Minibinder design against bacterial PurS

The target is the bacterial phosphoribosylformylglycinamidine synthase subunit PurS: MQSNKMDKYSVKVFVSFKPGINDPQAITIAATIYNLGFENISNFSTGKLFHFSIQASSITEAKKTASEICEKLLANPVIENYEVEVN

The starting binder is: SSIEDFLEKVLDEKEEALEEAFEAGIEAAIAEADQIQVYYQEKLWGELNENLDKYSVEDIKLAQEYSEKMDATYIAFKAKVLAQ

Computed backbone of the complex, before any changes:
Amino acid sequence: MQSNKMDKYSVKVFVSFKPGINDPQAITIAATIYNLGFENISNFSTGKLFHFSIQASSITEAKKTASEICEKLLANPVIENYEVEVN
Amino acid sequence: SSIEDFLEKVLDEKEEALEEAFEAGIEAAIAEADQIQVYYQEKLWGELNENLDKYSVEDIKLAQEYSEKMDATYIAFKAKVLAQ
Repeated sequence: MQSNKMDKYSVKVFVSFKPGINDPQAITIAATIYNLGFENISNFSTGKLFHFSIQASSITEAKKTASEICEKLLANPVIENYEVEVN
Repeated sequence: SSIEDFLEKVLDEKEEALEEAFEAGIEAAIAEADQIQVYYQEKLWGELNENLDKYSVEDIKLAQEYSEKMDATYIAFKAKVLAQ
């Protein structure tokens, strides 16, 4: 039996720096981590996590809506990529 | 003077730049906000990076608070522009 009803989808958005872009906060924090005595840490980076729910007719529509929100608002296109996870 | 005075100055200058960008058209205001955010985050952390020996862990934590404020106001600004 197929459902034609809107369903609620849980969304996680991960925003991170594009390859080759400096993460200036990460540079400072990594140096501080080293000065605190944690000397075997590498590839430190920062990012943002957003959680929200979407009412949509399908997982495909939920993903599309989440991507539009990222492109319009959540990610800075100059320096950041985003990844969407919908369940 | 103090790290707090520096951080407040950076935040104030960023907010002034965003106010000026707000008067542009929606697409232009968003594009300017994106660039302004990059510039002022780099200004904030650049001071700390160039002078790391000068600043305590407590100073780094304060800088993180201001950086988070800048992130939040940047997103709020774009939301305000898009709501017009």

Every structure and effect described here is computed rather than measured.

1. The starting design serves as the baseline, and the candidate is L82A. Leu82, near the end of the binder's third helix, rests against the target's Lys72. Computed binding is essentially unchanged, so the baseline stays. Ala82 makes no steady contact, while the binder's Lys78 gains a hydrogen bond to the backbone of target Ala75. Either the leucine contributes little or the new bond makes up for it.

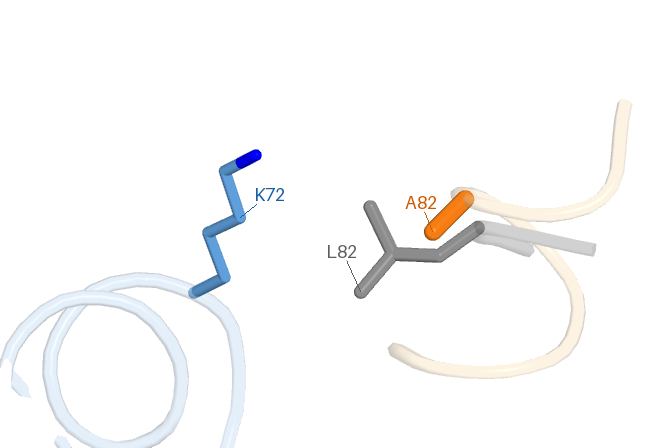
L82A beside target Lys72, with the old side chain in gray, the new one in orange and target residues in blue. The close-ups each come from a single predicted structure, whose polar contacts are dashed; some don't hold up in repeat predictions, and the text doesn't count them.

2. D34S/A79V alters two helices. In the binder's second helix, Asp34 lies against the target's Asn76 and Pro77 and hydrogen-bonds to Asn76 through its own backbone; in the third, Ala79 grazes target Leu73. The pair is computed to be unfavorable and is dropped. No reliable binding pose emerges. Serine may be too short to cover the target's loop, or the branched valine may crowd its neighbors.

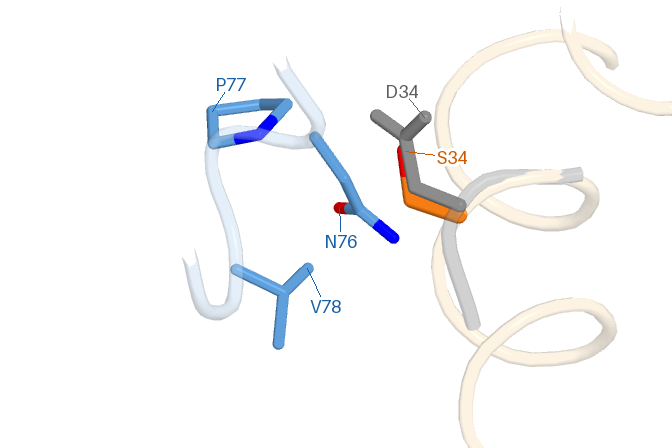
D34S with target Asn76, Pro77 and Val78.

3. Next is E42N/K78M. The binder's Glu42, in helix 2, only brushes target Pro24, while Lys78, in helix 3, lies along target Leu73 and hydrogen-bonds to its backbone. Computed binding goes down, and the baseline stands. The complex is too uncertain to read contacts from. Methionine keeps much of lysine's reach but cannot donate that hydrogen bond, a plausible cost, though the swap at 42 may share the blame.

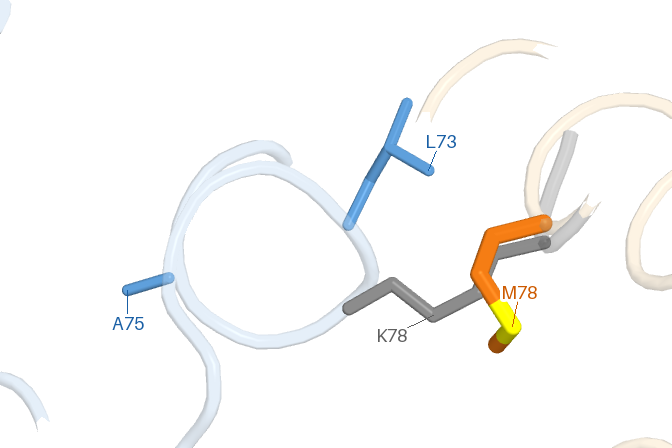
K78M with target Leu73 and Ala75.

4. Y74V/L82K changes two residues of binder helix 3: Tyr74, which leans on target Asn76, and Leu82, which meets target Lys72. This candidate is predicted to bind more weakly and is set aside. Its placement on the target is uncertain. Valine gives up the broad aromatic face, and lysine could bring a positive charge close to the target's own. Since trimming Leu82 is tolerated, merely losing the leucine is an unlikely explanation.

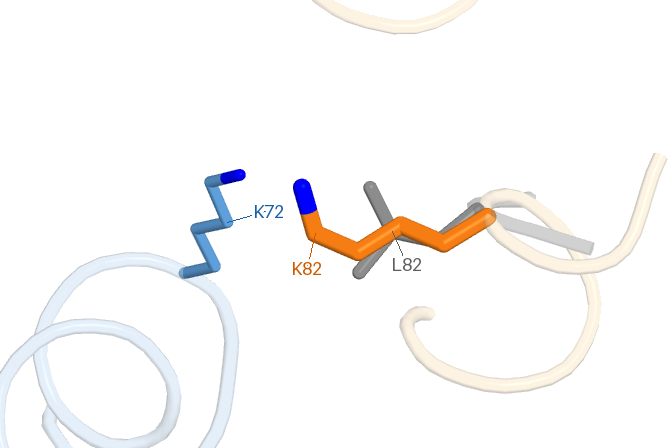
L82K beside target Lys72.

5. D34N/N49L makes two swaps in binder helix 2. Asp34 sits on the target's Asn76 and Pro77, and Asn49 touches target Ile27 and Thr28, hydrogen-bonding to the threonine's side chain and backbone. Computed binding goes up, and this becomes the baseline. Asn34 keeps the aspartate's contacts without its charge, and Leu49 lies against Ile27 without the old hydrogen bonds. Elsewhere, binder Val57 reaches target Leu36, and binder Lys78 bonds to the backbone of target Ala75. Shedding a charge beside an uncharged loop could help, as could matching leucine to isoleucine, but the two effects cannot be separated.

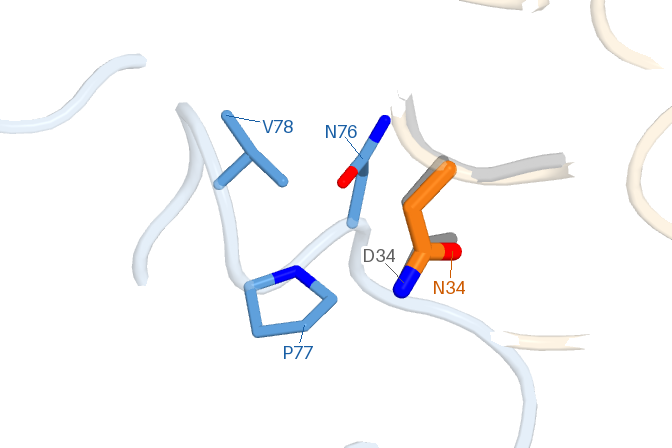
D34N with target Asn76, Pro77 and Val78.

6. In A17G/V38N, the binder's Ala17 is a helix 1 residue with no lasting target contact, while Val38, in helix 2, nestles against target Val78 and Ile79. The swaps are expected to hurt badly and are not kept. There is no dependable pose. Asparagine would put a polar amide against two hydrophobic side chains, and glycine may loosen the first helix.

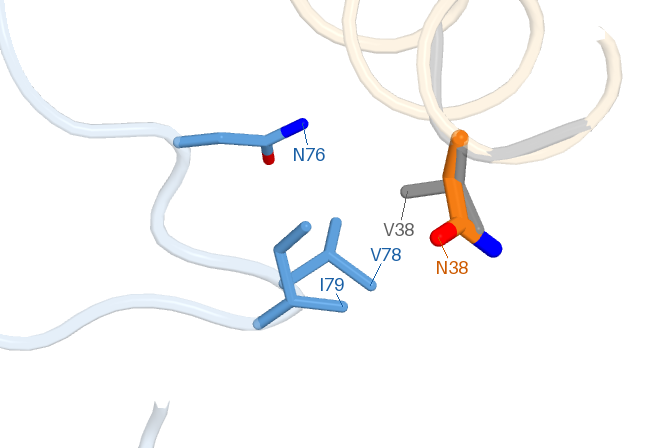
V38N laid onto the earlier design's pose, with target Asn76, Val78 and Ile79.

7. E42Y/Y74F puts a ring on the binder's position 42, where glutamate skims target Pro24, and takes the hydroxyl off binder Tyr74, which touches target Asn76. Computed binding falls sharply, leaving the baseline in place. The binder finds no well-defined position. Tyr42 may be too bulky, or the hydroxyl at 74 may suit its polar surroundings, although no hydrogen bond from it to the target is seen.

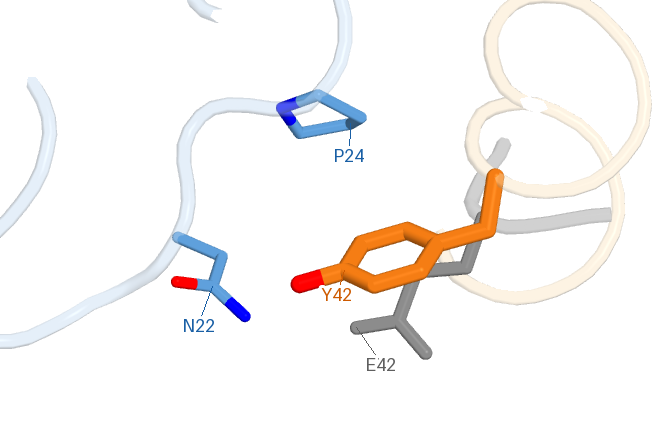
E42Y with target Asn22 and Pro24.

8. The candidate L49I/A79R replaces the binder's Leu49, which contacts target Ile27, and Ala79, at the fringe of target Leu73. It is computed to be strongly unfavorable and is discarded. With no trustworthy pose, the reasons are guesses: isoleucine branches close to the backbone and may fit differently from leucine, while arginine needs far more room than alanine.

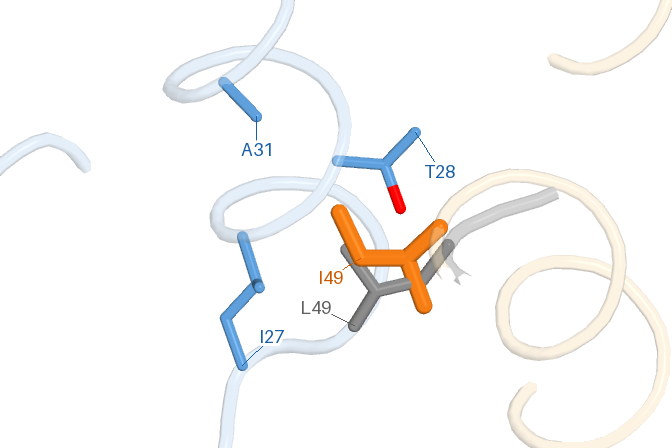
L49I with target Ile27, Thr28 and Ala31.

9. N34Q lengthens the binder's Asn34, which sits against target Asn76 and Pro77, by one methylene. The candidate is predicted to bind far more weakly, so asparagine stays. No convincing complex forms, and here a single swap is responsible. As the amide is retained, side-chain length probably matters: aspartate and asparagine both fit this spot, whereas the designs with shorter serine or longer glutamine fare worse.

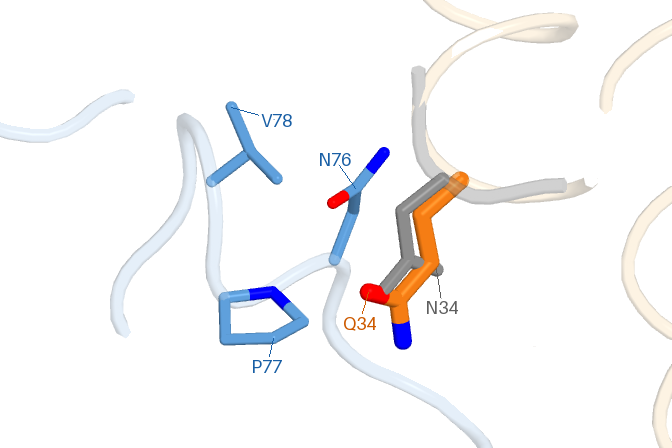
N34Q with target Asn76, Pro77 and Val78.

10. V38A/Y74L shrinks two binder residues facing the same target loop, Val38 on Val78 and Ile79, and Tyr74 on Asn76. Computed binding drops steeply, and the baseline holds. The pose is again unresolved. Alanine would cover less of the hydrophobic pair, and leucine lacks both the ring and the hydroxyl of tyrosine, so either swap could loosen the hold on this loop.

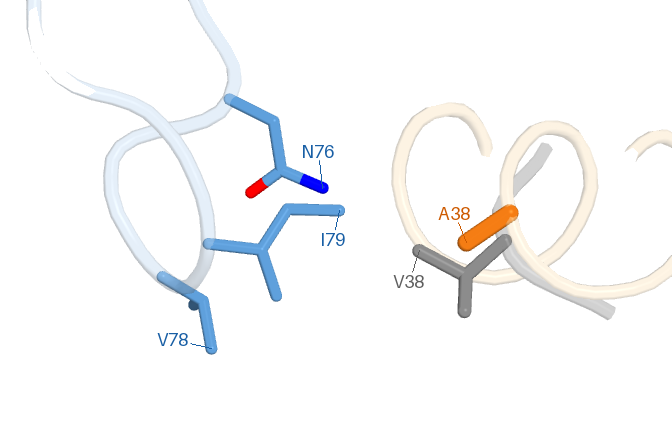
V38A with target Asn76, Val78 and Ile79.

11. Q64M changes a residue in binder helix 3 whose glutamine makes only glancing contact with target Gln25 and Ile29. The swap is computed to be favorable and joins the baseline. Met64 now settles against Ile29. Methionine is about as long as glutamine but nonpolar, so it likely gives the isoleucine a better partner without demanding much more space.

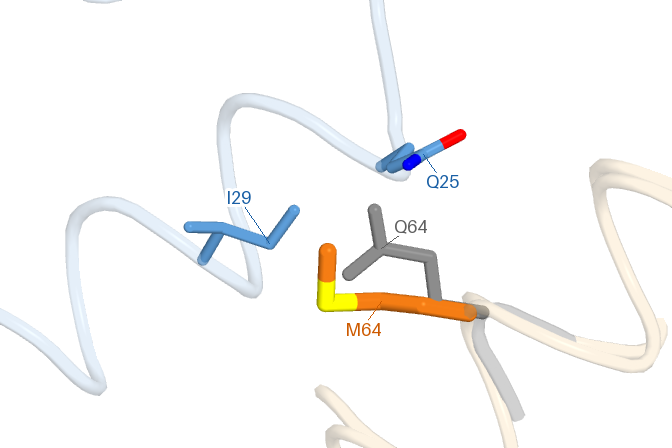
Q64M with target Gln25 and Ile29.

12. In the baseline, binder Val38 touches target Ile79, and binder Lys78 lies on target Leu73 while hydrogen-bonding to the backbones of Leu73 and Ala75. V38M/K78N replaces both. The combination is expected to hurt a great deal and is not carried forward. No clear pose is found. Asparagine can donate hydrogen bonds but probably lacks the reach to make these, and methionine may overfill the valine's site.

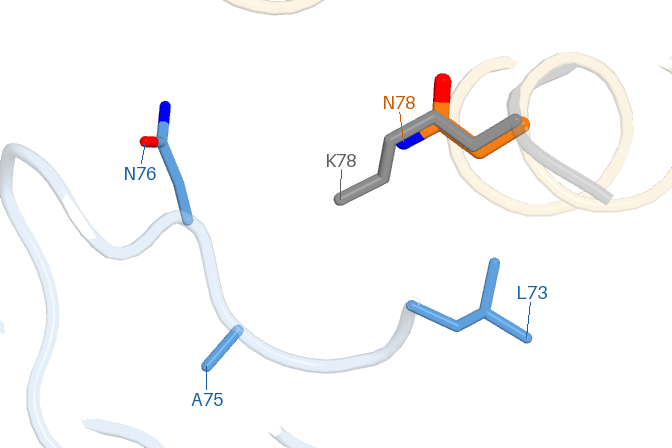
K78N with target Leu73, Ala75 and Asn76.

13. L49Y/V57S involves the binder's Leu49, now against target Ile27 and Thr28, and Val57, in helix 3 against target Leu36. Predicted binding is much weaker, so the baseline is unchanged. The binder cannot be placed with any certainty. A tyrosine ring may be too large for the leucine's space, and serine gives up a hydrophobic match with Leu36.

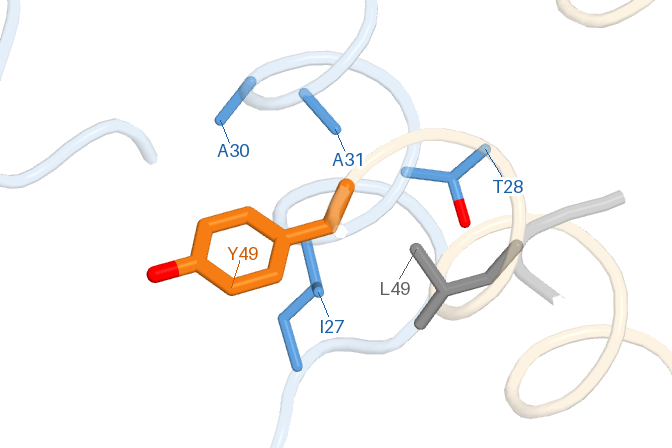
L49Y laid onto the earlier design's pose, with target Ile27, Thr28, Ala30 and Ala31.

14. W45T/I75F trades bulk between the helices. The binder's Trp45, in helix 2, spans target Pro24, Gln25 and Thr28, with a backbone hydrogen bond to Thr28; Ile75, in helix 3, meets target Phe50 and Leu73. Computed binding goes down, and neither swap is kept. Thr45 instead touches target Asn22, Pro24 and Ile27, and Phe75 touches target Lys48 and Leu74. Binder Gln41 picks up target Phe17, Pro24 and the backbone of Asn22, but the binder loses its contacts from Asn34 to Pro77, Val57 to Leu36 and Lys78 to Ala75. It appears to slide into a less favorable position.

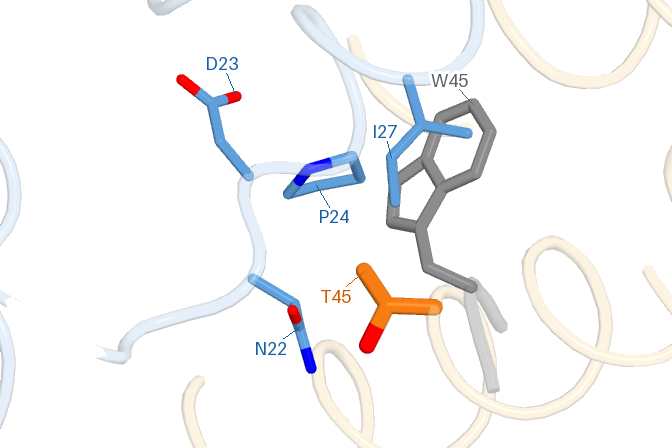
W45T with the old binder laid onto the new pose, showing target Asn22, Asp23, Pro24 and Ile27.

15. L52I/S67Q changes Leu52, in a binder loop resting on target Ala31, and Ser67, in helix 3 and hydrogen-bonded to target Gln25. The candidate is predicted to bind more tightly and becomes the baseline. Ile52 stays on Ala31, while Gln67 lies against Gln25 without the hydrogen bond. The longer glutamine may cover more surface, or isoleucine may fit the loop better; the contacts do not settle which.

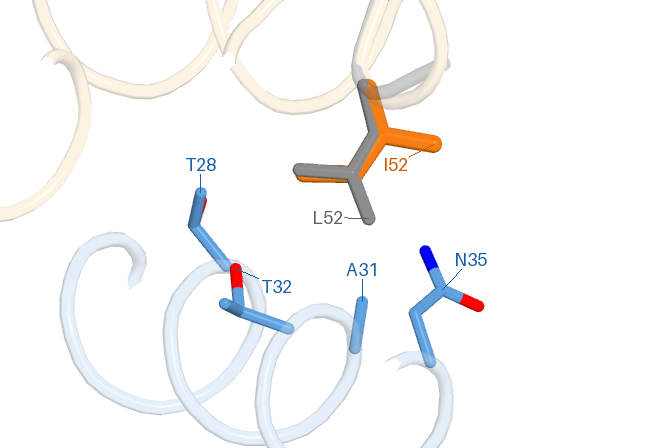
L52I with target Thr28, Ala31, Thr32 and Asn35.

16. W45Y exchanges one aromatic for another where the binder's tryptophan covers target Pro24, Gln25 and Thr28. The swap is computed to be highly unfavorable, and Trp45 remains. Tyr45 lies on target Asn22, Asp23, Pro24 and Ile27, losing the backbone hydrogen bond and leaving Thr28 to the binder's Leu48 and Ile60. The shift resembles that of Thr45, suggesting that the large indole holds the binder in register and that aromatic character alone is not enough.

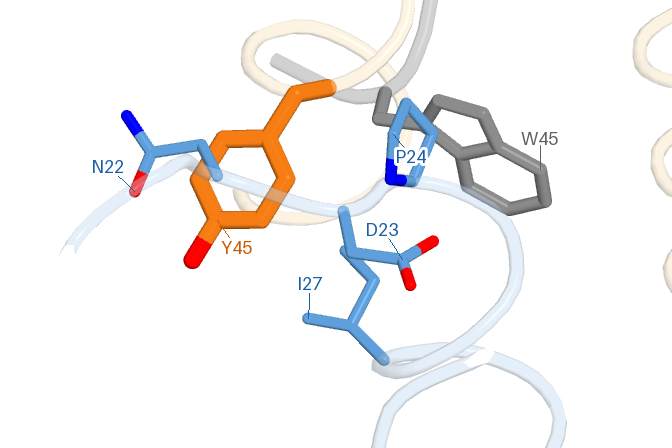
W45Y with the old binder laid onto the new pose, showing target Asn22, Asp23, Pro24 and Ile27.

17. Q37D shortens and charges the binder's Gln37, a helix 2 residue that just reaches target Asn76. This is expected to hurt, and the glutamine is retained. Asp37 does form a hydrogen bond to Asn76, so the contacts alone do not explain the loss. Drawing a carboxylate out of water may cost more than the bond returns, and aspartate is also less suited to a helix.

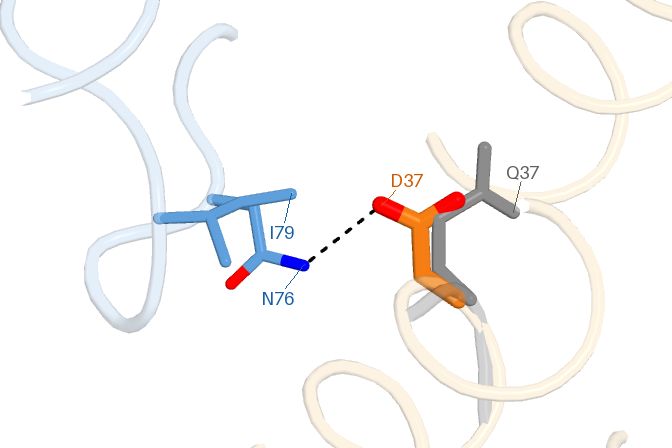
Q37D with target Asn76 and Ile79.

18. G25N/V38I pairs a swap at Gly25, in a binder loop with no steady target contact, with an extra methyl on binder Val38, which meets target Val78 and Ile79. Computed binding goes down markedly, and the baseline stays. Asn25 remains clear of the target and Ile38 keeps both partners, but binder Asn34 loses target Pro77. The larger side chain may nudge the helix off the target's loop, or the binder's own loop may need glycine's flexibility.

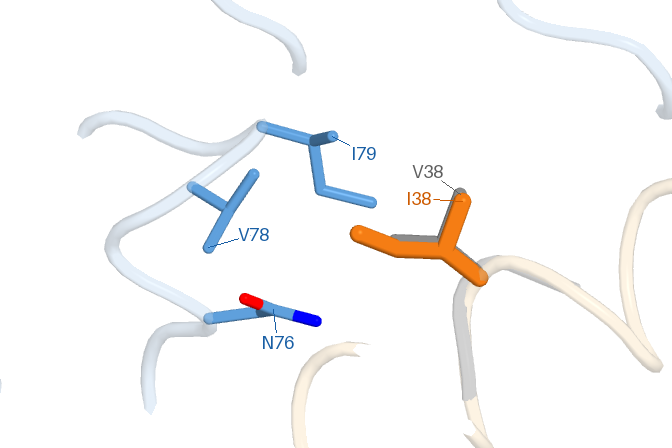
V38I with target Asn76, Val78 and Ile79.

The best design overall is candidate 15, which carries D34N/N49L/L52I/Q64M/S67Q. It has a confidently modelled interface and is predicted to bind far more tightly than the start.

Its sequence is: SSIEDFLEKVLDEKEEALEEAFEAGIEAAIAEANQIQVYYQEKLWGELLENIDKYSVEDIKLAMEYQEKMDATYIAFKAKVLAQ

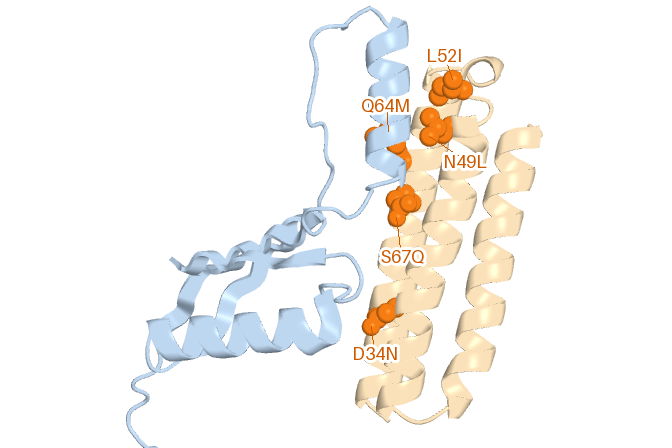
The whole final complex, with the target in pale blue, the binder in pale orange and side chains that differ from the start as orange spheres.

Along the target helix from Pro24 to Leu36, the predictions favor a largely hydrophobic binder face. Trp45 covers Pro24, Gln25 and Thr28, and even tyrosine is a poor substitute. Leu49 meets Ile27 and Thr28, Ile52 meets Ala31, and Val57 meets Leu36, with the polar Gln67 alongside Gln25. Methionine at 64, against Ile29, is the one gain traceable to a single swap.

At the target's Asn76 to Ile79 loop, the predictions favor a close fit: the binder's Asn34, no longer than it is, on Asn76 and Pro77, Val38 on Val78 and Ile79, and Tyr74 on Asn76. Nearby, binder Ile75 supplies a hydrophobic partner for target Phe50 and Leu73, binder Asp71 lies against target Lys48, and binder Lys78 offers a long hydrogen-bond donor to the backbones of target Leu73 and Ala75. The leucine at 82 appears dispensable.

The predictions argue against glutamine at 34, smaller residues at 45 and aspartate at 37, even though that aspartate adds a hydrogen bond. They also counsel leaving Val38, Tyr74 and Lys78 alone, with less certainty, because every replacement there comes with a second swap.